A helical phenylalanine, set among tyrosines, small residues and charged side chains, is the most distinctive residue of the site considered here. It belongs to our target, a TPR repeat-containing protein from Verrucomicrobiota, and the binder is a 75-residue minibinder.

Target sequence: MLYLSQPSKVQSLETQRALNAADGYLYFNLLDEALEELGVIPDSEQKDSPVMLARIRLLLHKKEWRSAELLSAQGTGLHPDEGEFTVQRAFALHKLDRDEKAEQVILAAPDWIRRTGILHYNLACYEARLGDISTARQCIDTAIQINAGIKKSARVDPDLQSLWN

Starting binder sequence: MTIEKNPINMLYAFVKRFEKRKHEKVPEEIYERMKKVPEELDVEEVKKLIKLAIKEIEGKDKEVVEKLKKMLKEL

This is the structural model for those sequences.
Amino acid sequence: MLYLSQPSKVQSLETQRALNAADGYLYFNLLDEALEELGVIPDSEQKDSPVMLARIRLLLHKKEWRSAELLSAQGTGLHPDEGEFTVQRAFALHKLDRDEKAEQVILAAPDWIRRTGILHYNLACYEARLGDISTARQCIDTAIQINAGIKKSARVDPDLQSLWN
Amino acid sequence: MTIEKNPINMLYAFVKRFEKRKHEKVPEEIYERMKKVPEELDVEEVKKLIKLAIKEIEGKDKEVVEKLKKMLKEL
Repeated sequence: MLYLSQPSKVQSLETQRALNAADGYLYFNLLDEALEELGVIPDSEQKDSPVMLARIRLLLHKKEWRSAELLSAQGTGLHPDEGEFTVQRAFALHKLDRDEKAEQVILAAPDWIRRTGILHYNLACYEARLGDISTARQCIDTAIQINAGIKKSARVDPDLQSLWN
Repeated sequence: MTIEKNPINMLYAFVKRFEKRKHEKVPEEIYERMKKVPEELDVEEVKKLIKLAIKEIEGKDKEVVEKLKKMLKEL
């Protein structure tokens, strides 16, 4: 995934390794282990964007949508140059069945953040659920143009099934 | 918004699990080589790293070795 963002703060080597391990644990659905790895990261790095993003991924995996939305909102304030917080927030709002708010969050994001393929993918999902199939198709085409790897997910996403027939 | 399968992140997880459970560290060289793989993505290098991790952990943590061997077969 590509972002228009400022150069990130470089985390310590141990933090980088903990972030990689936490994502590995999440893949295997070992949620307690992932949380423990994130918990040993020094307090001085806990609000760095990669660490906050990893915590949000854990919350989303656990289906703790409200907590994920709150932490993602905090992330947009602390790291306005990181578009992934907007993506995660909109996704959490979508899972909370708050699609109109999710759309507002994506549309309010700065244009240079909105150029990620995932923002357009999530906008397509929200537009399809709201019944705007024409806009949803335009959004998903834009997402695929930005990142062709999204195409596989789009074909099987329940929110997008109305677009394929 | 799904967690993608990433062999190098999976290797990090099992190596860290071994180190935590047995209170022992793998050689730093393994971590240094793992860091380089995401930039160039090379399945053969990942396989070599998994084999090195197995060598360091074999006889010390049977569960982690079994997971690493399974991961190696799936690549």

Every structure here is a computed model, and every effect on binding is predicted from such models rather than measured. Each mutant is made from, and compared with, the best design so far, which we call the working design. At first this is the starting binder, which cannot be placed reliably on the target.

We begin with M1→L, in the binder's opening loop, and the mutant is predicted to be a worse binder than the working design. Leucine is branched and less flexible than methionine, but neither design docks convincingly, so there are no contacts to explain the difference. M1 stays.

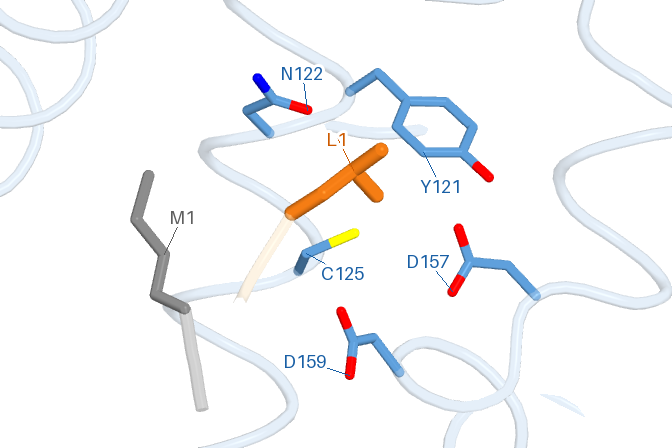
The M1→L edit, with the old binder laid onto the new pose, shows the old side chain in gray, the new one in orange, and target Y121, N122, C125, D157 and D159 in blue. Throughout, dashed lines are the polar contacts of just the one model drawn; only those that persist from model to model count as bonds in the text.

With K16→R, in the binder's first helix, predicted affinity goes up. The binder now takes a definite position, with its R16 forming salt bridges to target E14 and E37 and lying against target R17 and E37. The charge is unchanged, so the gain may come from arginine's longer reach and broad guanidinium group, which suit a span between carboxylates. This mutant becomes the working design.

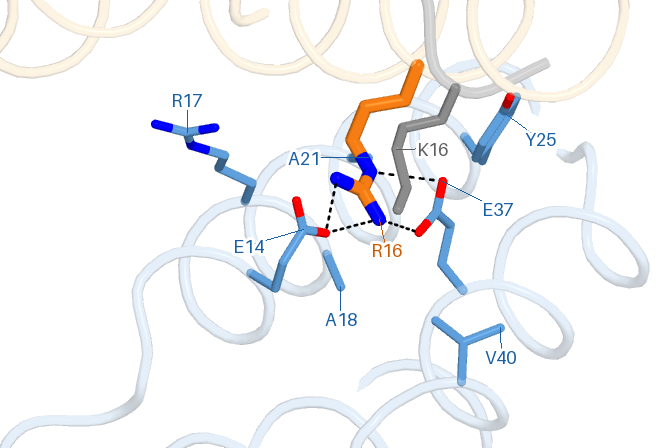
K16→R is shown with target E14, R17, A21, Y25 and E37.

For A13→L, in the same helix, modelled binding strength is far lower than for the working design. Binder A13 nestles against target A21, G24 and Y25, with a backbone hydrogen bond to Y25, whereas the leucine mutant finds no dependable placement. Alanine and glycine let helices approach very closely, and leucine probably needs more room than this spot offers. We keep alanine.

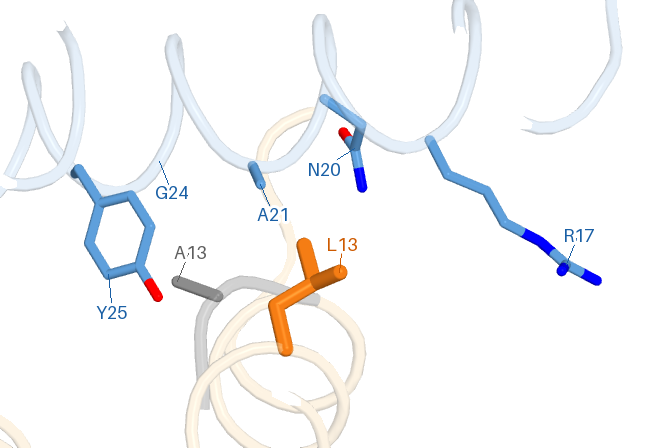
A13→L is shown with target R17, N20, A21, G24 and Y25.

Given Y31→R, in the binder's second helix, predicted binding drops sharply. The tyrosine rests against target R17, and without it the docking becomes uncertain. An aromatic ring is a good neighbour for a guanidinium group, while another arginine would plausibly repel it. The edit is discarded.

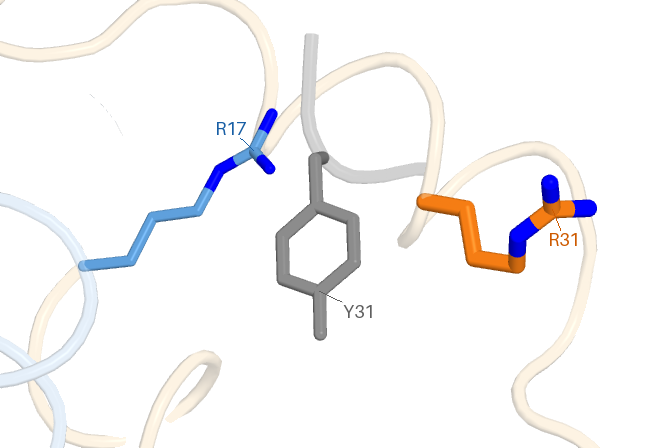
Y31→R is shown with target R17.

The R16→H mutant is computed to be a far worse binder than the working design. Arginine pairs with target E14 and E37, but with histidine no clear binding mode remains. Histidine is shorter and mostly uncharged at neutral pH, so it probably cannot replace those salt bridges, and no other edit is present to compensate. Binder R16 stays.

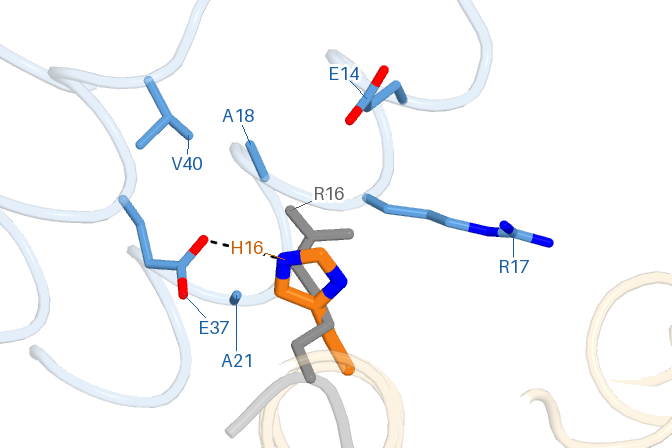
R16→H is shown with target E14, R17, A18, A21 and E37.

For E4→Q/A13→L/R16→P, predicted affinity goes down steeply. In the working design, binder E4 grazes target Y27, A13 fits against target A21, G24 and Y25, and R16 pairs with the target's glutamates. The mutant has no reliable placement and is set aside. Proline tends to disrupt a helix, but A13→L is already damaging alone, so we cannot tell what the other edits add.

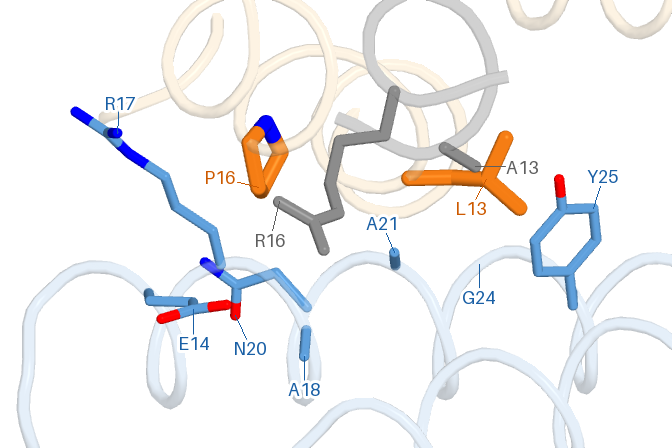
A13→L and R16→P are shown with target E14, R17, A21, G24 and Y25.

Expected binding strength for K5→I/Y12→R/R17→E is far below that of the working design. Before the edits, binder K5 leans on target Y27, binder Y12 covers target R17, N20 and A21, and binder R17 forms a salt bridge with target E33. Afterwards the complex is poorly defined. Both first-helix edits could bring like charges together, arginine by target R17 and glutamate by target E33, though neither is tested alone. None of these edits is kept.

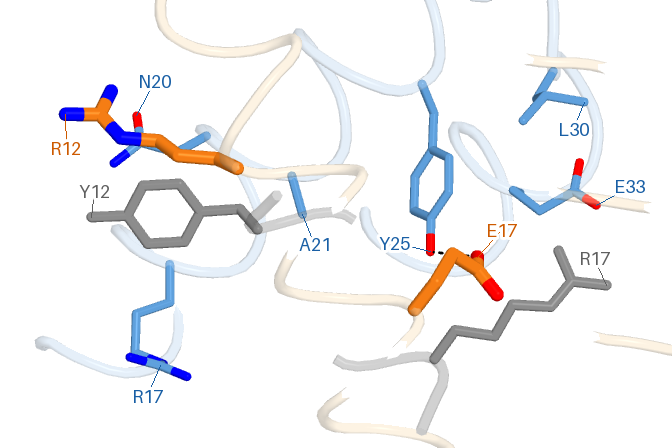
Binder edits Y12→R and R17→E are shown with target R17, N20, A21, Y25, L30 and E33.

With E4→Y, in the opening loop, predicted binding drops. The glutamate only brushes target Y27, yet the tyrosine mutant cannot be docked with confidence. So light a contact does not explain the loss. Binder E4 stays.

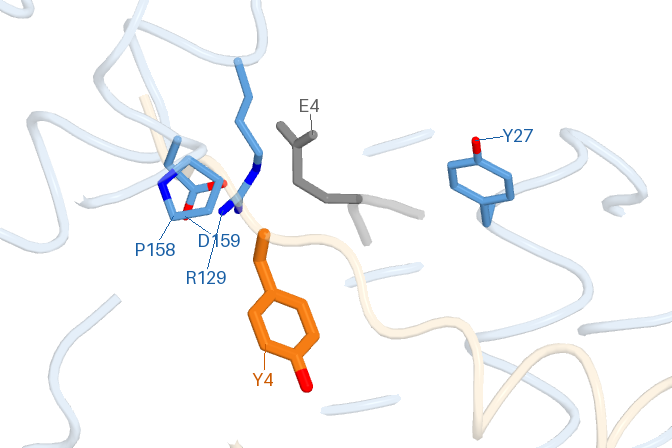
E4→Y, with the mutant laid onto the earlier design's pose, is shown with target Y27, R129, P158 and D159.

The F14→M mutant, altered in the first helix, is predicted to be a far better binder than the working design. Both side chains lie against target F28, and the contact changes appear elsewhere. Binder N9 gains a hydrogen bond to target D23, binder R17 gains a backbone hydrogen bond to target Y25, and binder R16 moves its packing from target R17 to A21. A reasonable inference is that flexible methionine accommodates F28 better than a rigid ring does, letting the whole helix settle. We carry M14 forward.

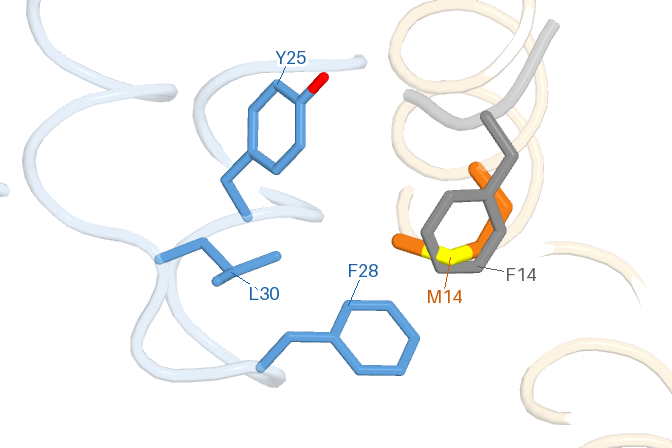
F14→M is shown with target Y25, F28 and L30.

Predicted affinity for K5→V/N6→W/A13→V goes down a long way. Binder loop residues K5 and N6 rest on target Y27, and A13 faces target A21, G24 and Y25, but the mutant has no trustworthy position. Valine's branch next to the backbone may crowd position 13, although the loop edits could also be responsible. The working design is unchanged.

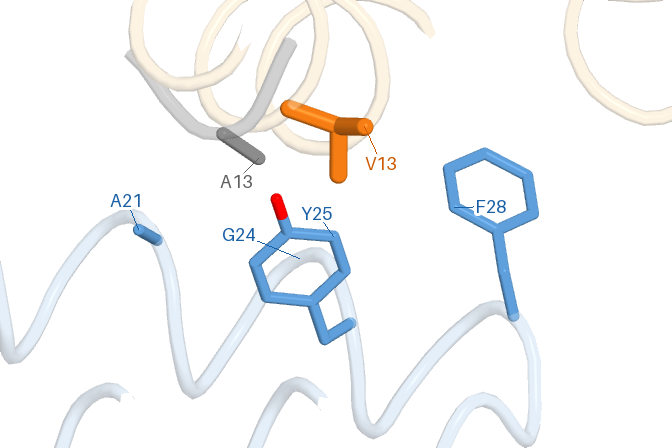
A13→V is shown with target A21, G24, Y25 and F28.

For M10→L, in the first helix, computed binding strength is lower than for the working design. Leucine keeps methionine's contacts with target Y27 and F28 and adds G24. Binder I3 also reaches target L26, and binder Y12 hydrogen-bonds to target N20. However, binder N9 loses its hydrogen bond to target D23, and binder R17 leaves target L30. The branched side chain may seat the helix less favorably, a reminder that new contacts need not mean improvement. M10 stays.

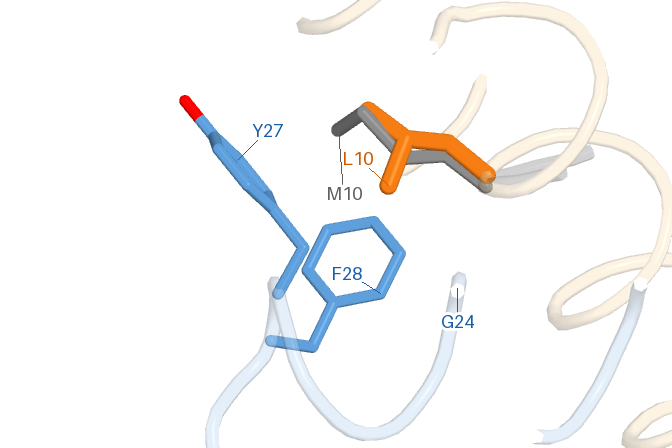
M10→L is shown with target G24, Y27 and F28.

Given I3→V/R16→F/Y31→W, modelled binding drops heavily. In the working design, binder I3 touches target Y27 and H61, R16 pairs with target E14 and E37, and Y31 lies on target R17. The mutant settles into no clear arrangement and is dropped. Phenylalanine brings bulk without charge to an acidic patch, which is a plausible cause, but its effect cannot be separated from the others.

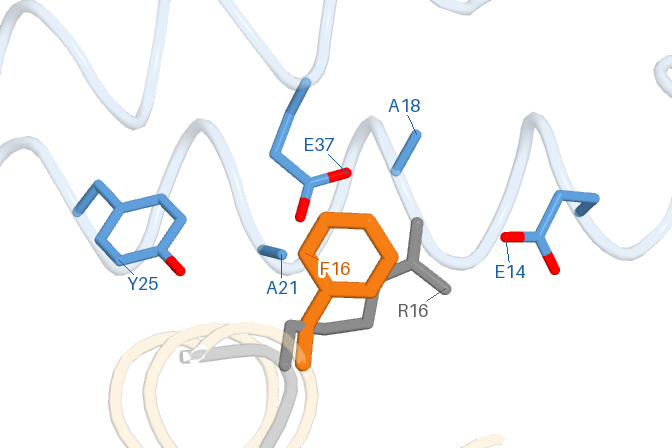
R16→F, with the mutant laid onto the earlier design's pose, is shown with target E14, A18, A21, Y25 and E37.

The M1→S/A13→L/R16→A mutant is expected to be a far worse binder than the working design. It replaces the binder's methionine on target F91, its close-fitting alanine and its salt-bridging arginine, and no credible docking results. The leucine at position 13 could suffice to explain this, so we learn little about the other edits. None is retained.

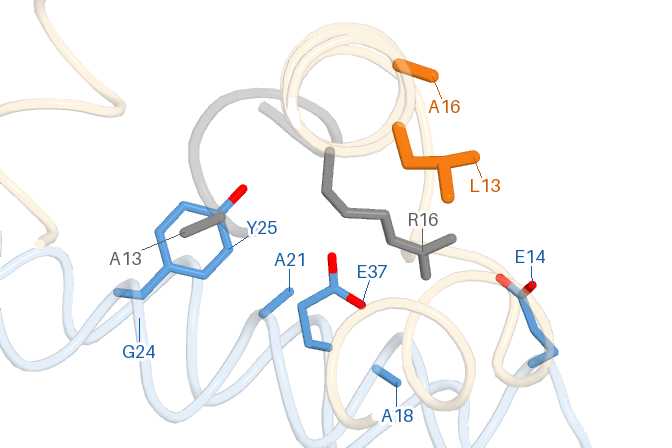
A13→L and R16→A, with the mutant laid onto the earlier design's pose, are shown with target E14, A21, G24, Y25 and E37.

With M1→F/A13→M/K20→R, predicted affinity falls greatly. Beforehand, binder M1 touches target F91, A13 sits by target G24, and K20 forms a salt bridge with target E37. Afterwards the placement is unreliable. Arginine preserves the charge at position 20, so suspicion falls more naturally on the extra bulk at position 13, though this mutant does not isolate it. We keep the working design.

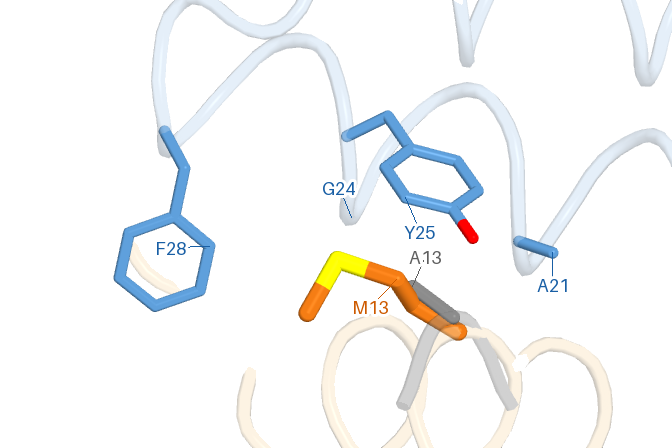
A13→M is shown with target A21, G24, Y25 and F28.

Modelled binding strength for Y12→W/R16→T/K35→D is higher than for the working design. Tryptophan covers the same target residues as tyrosine, R17, N20 and A21, with a larger ring system. Threonine gives up the salt bridges to target E14 and E37 and only skims A21, Y25 and E37. On the second helix, binder D35 keeps lysine's contact with target L13 and adds a salt bridge to target R17. Meanwhile, binder A13 gains contact with target F28, and binder Y31 leaves target R17.

The charge reversal and the broader ring may together outweigh the lost salt bridges, but no single edit can take the credit. Arginine at binder position 16 is evidently dispensable in this setting. All three edits enter the working design.

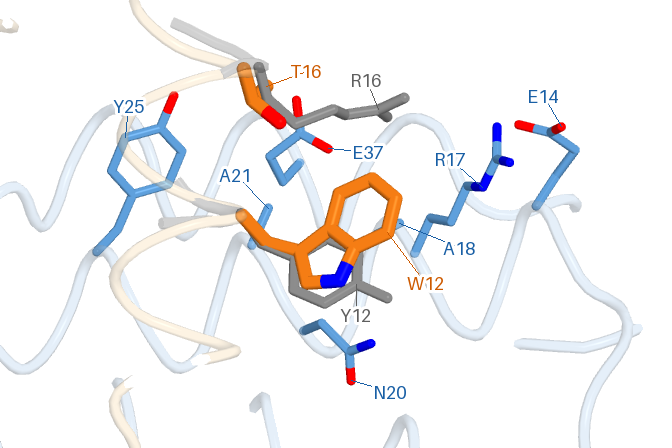
Y12→W and R16→T are shown with target E14, R17, N20, A21, Y25 and E37.

Given R17→L, in the binder's first helix, predicted binding drops. Leucine keeps the backbone hydrogen bond to target Y25 but loses arginine's packing against target Y25 and L30 and its salt bridge to E33. The binder shifts, bringing its K67 into a salt bridge with target E33 and its K70 onto target L30, while its N9 parts from target D23 and its A13 from target A21 and F28. Arginine appears to serve with both its long stem and its charged tip, so it stays.

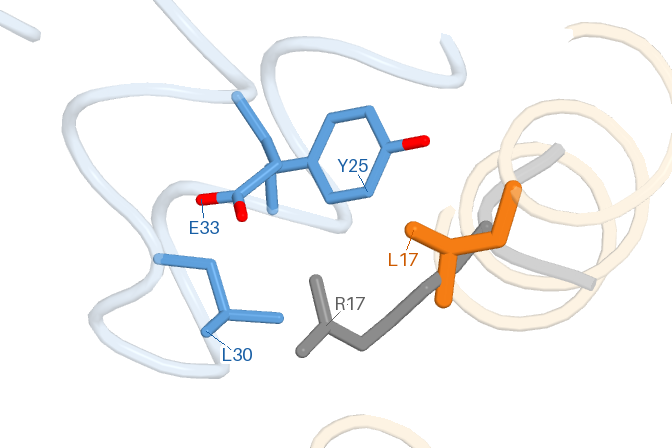
Binder edit R17→L is shown with target Y25, L30 and E33.

The best design overall therefore differs from the start by Y12→W/F14→M/K16→T/K35→D. It is predicted to bind far better than the starting binder, with a confidently modelled interface.

Final binder sequence: MTIEKNPINMLWAMVTRFEKRKHEKVPEEIYERMDKVPEELDVEEVKKLIKLAIKEIEGKDKEVVEKLKKMLKEL

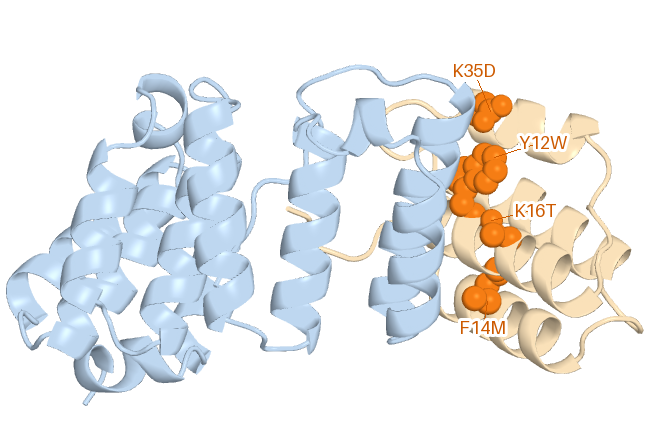
The whole final complex is shown with the target in pale blue, the binder in pale orange, and the side chains that differ from the start as orange spheres.

What does this target want from a binder? The predictions favor a helix lying close against target A21, G24 and Y25, with alanine at binder position 13. Around target F28 they favor flexible hydrophobic side chains, with methionine preferred to leucine at binder position 10 and to phenylalanine at 14. Binder K67 and M71 also meet F28 from the fourth helix, while the opening loop lies along target Y27 and binder N9 hydrogen-bonds to target D23.

Around this core, the predictions favor complementary charges. Binder R17 and K20 answer target E33 and E37, while target R17 is met by an aromatic ring at binder position 12 and by the acidic binder residues E28 and D35. Position 16 depends on context, since arginine outranks lysine and histidine in single edits, yet threonine serves alongside W12 and D35. The models argue against added bulk at binder position 13, against new positive charge facing target R17, and against giving up the long, basic side chain that reaches target E33.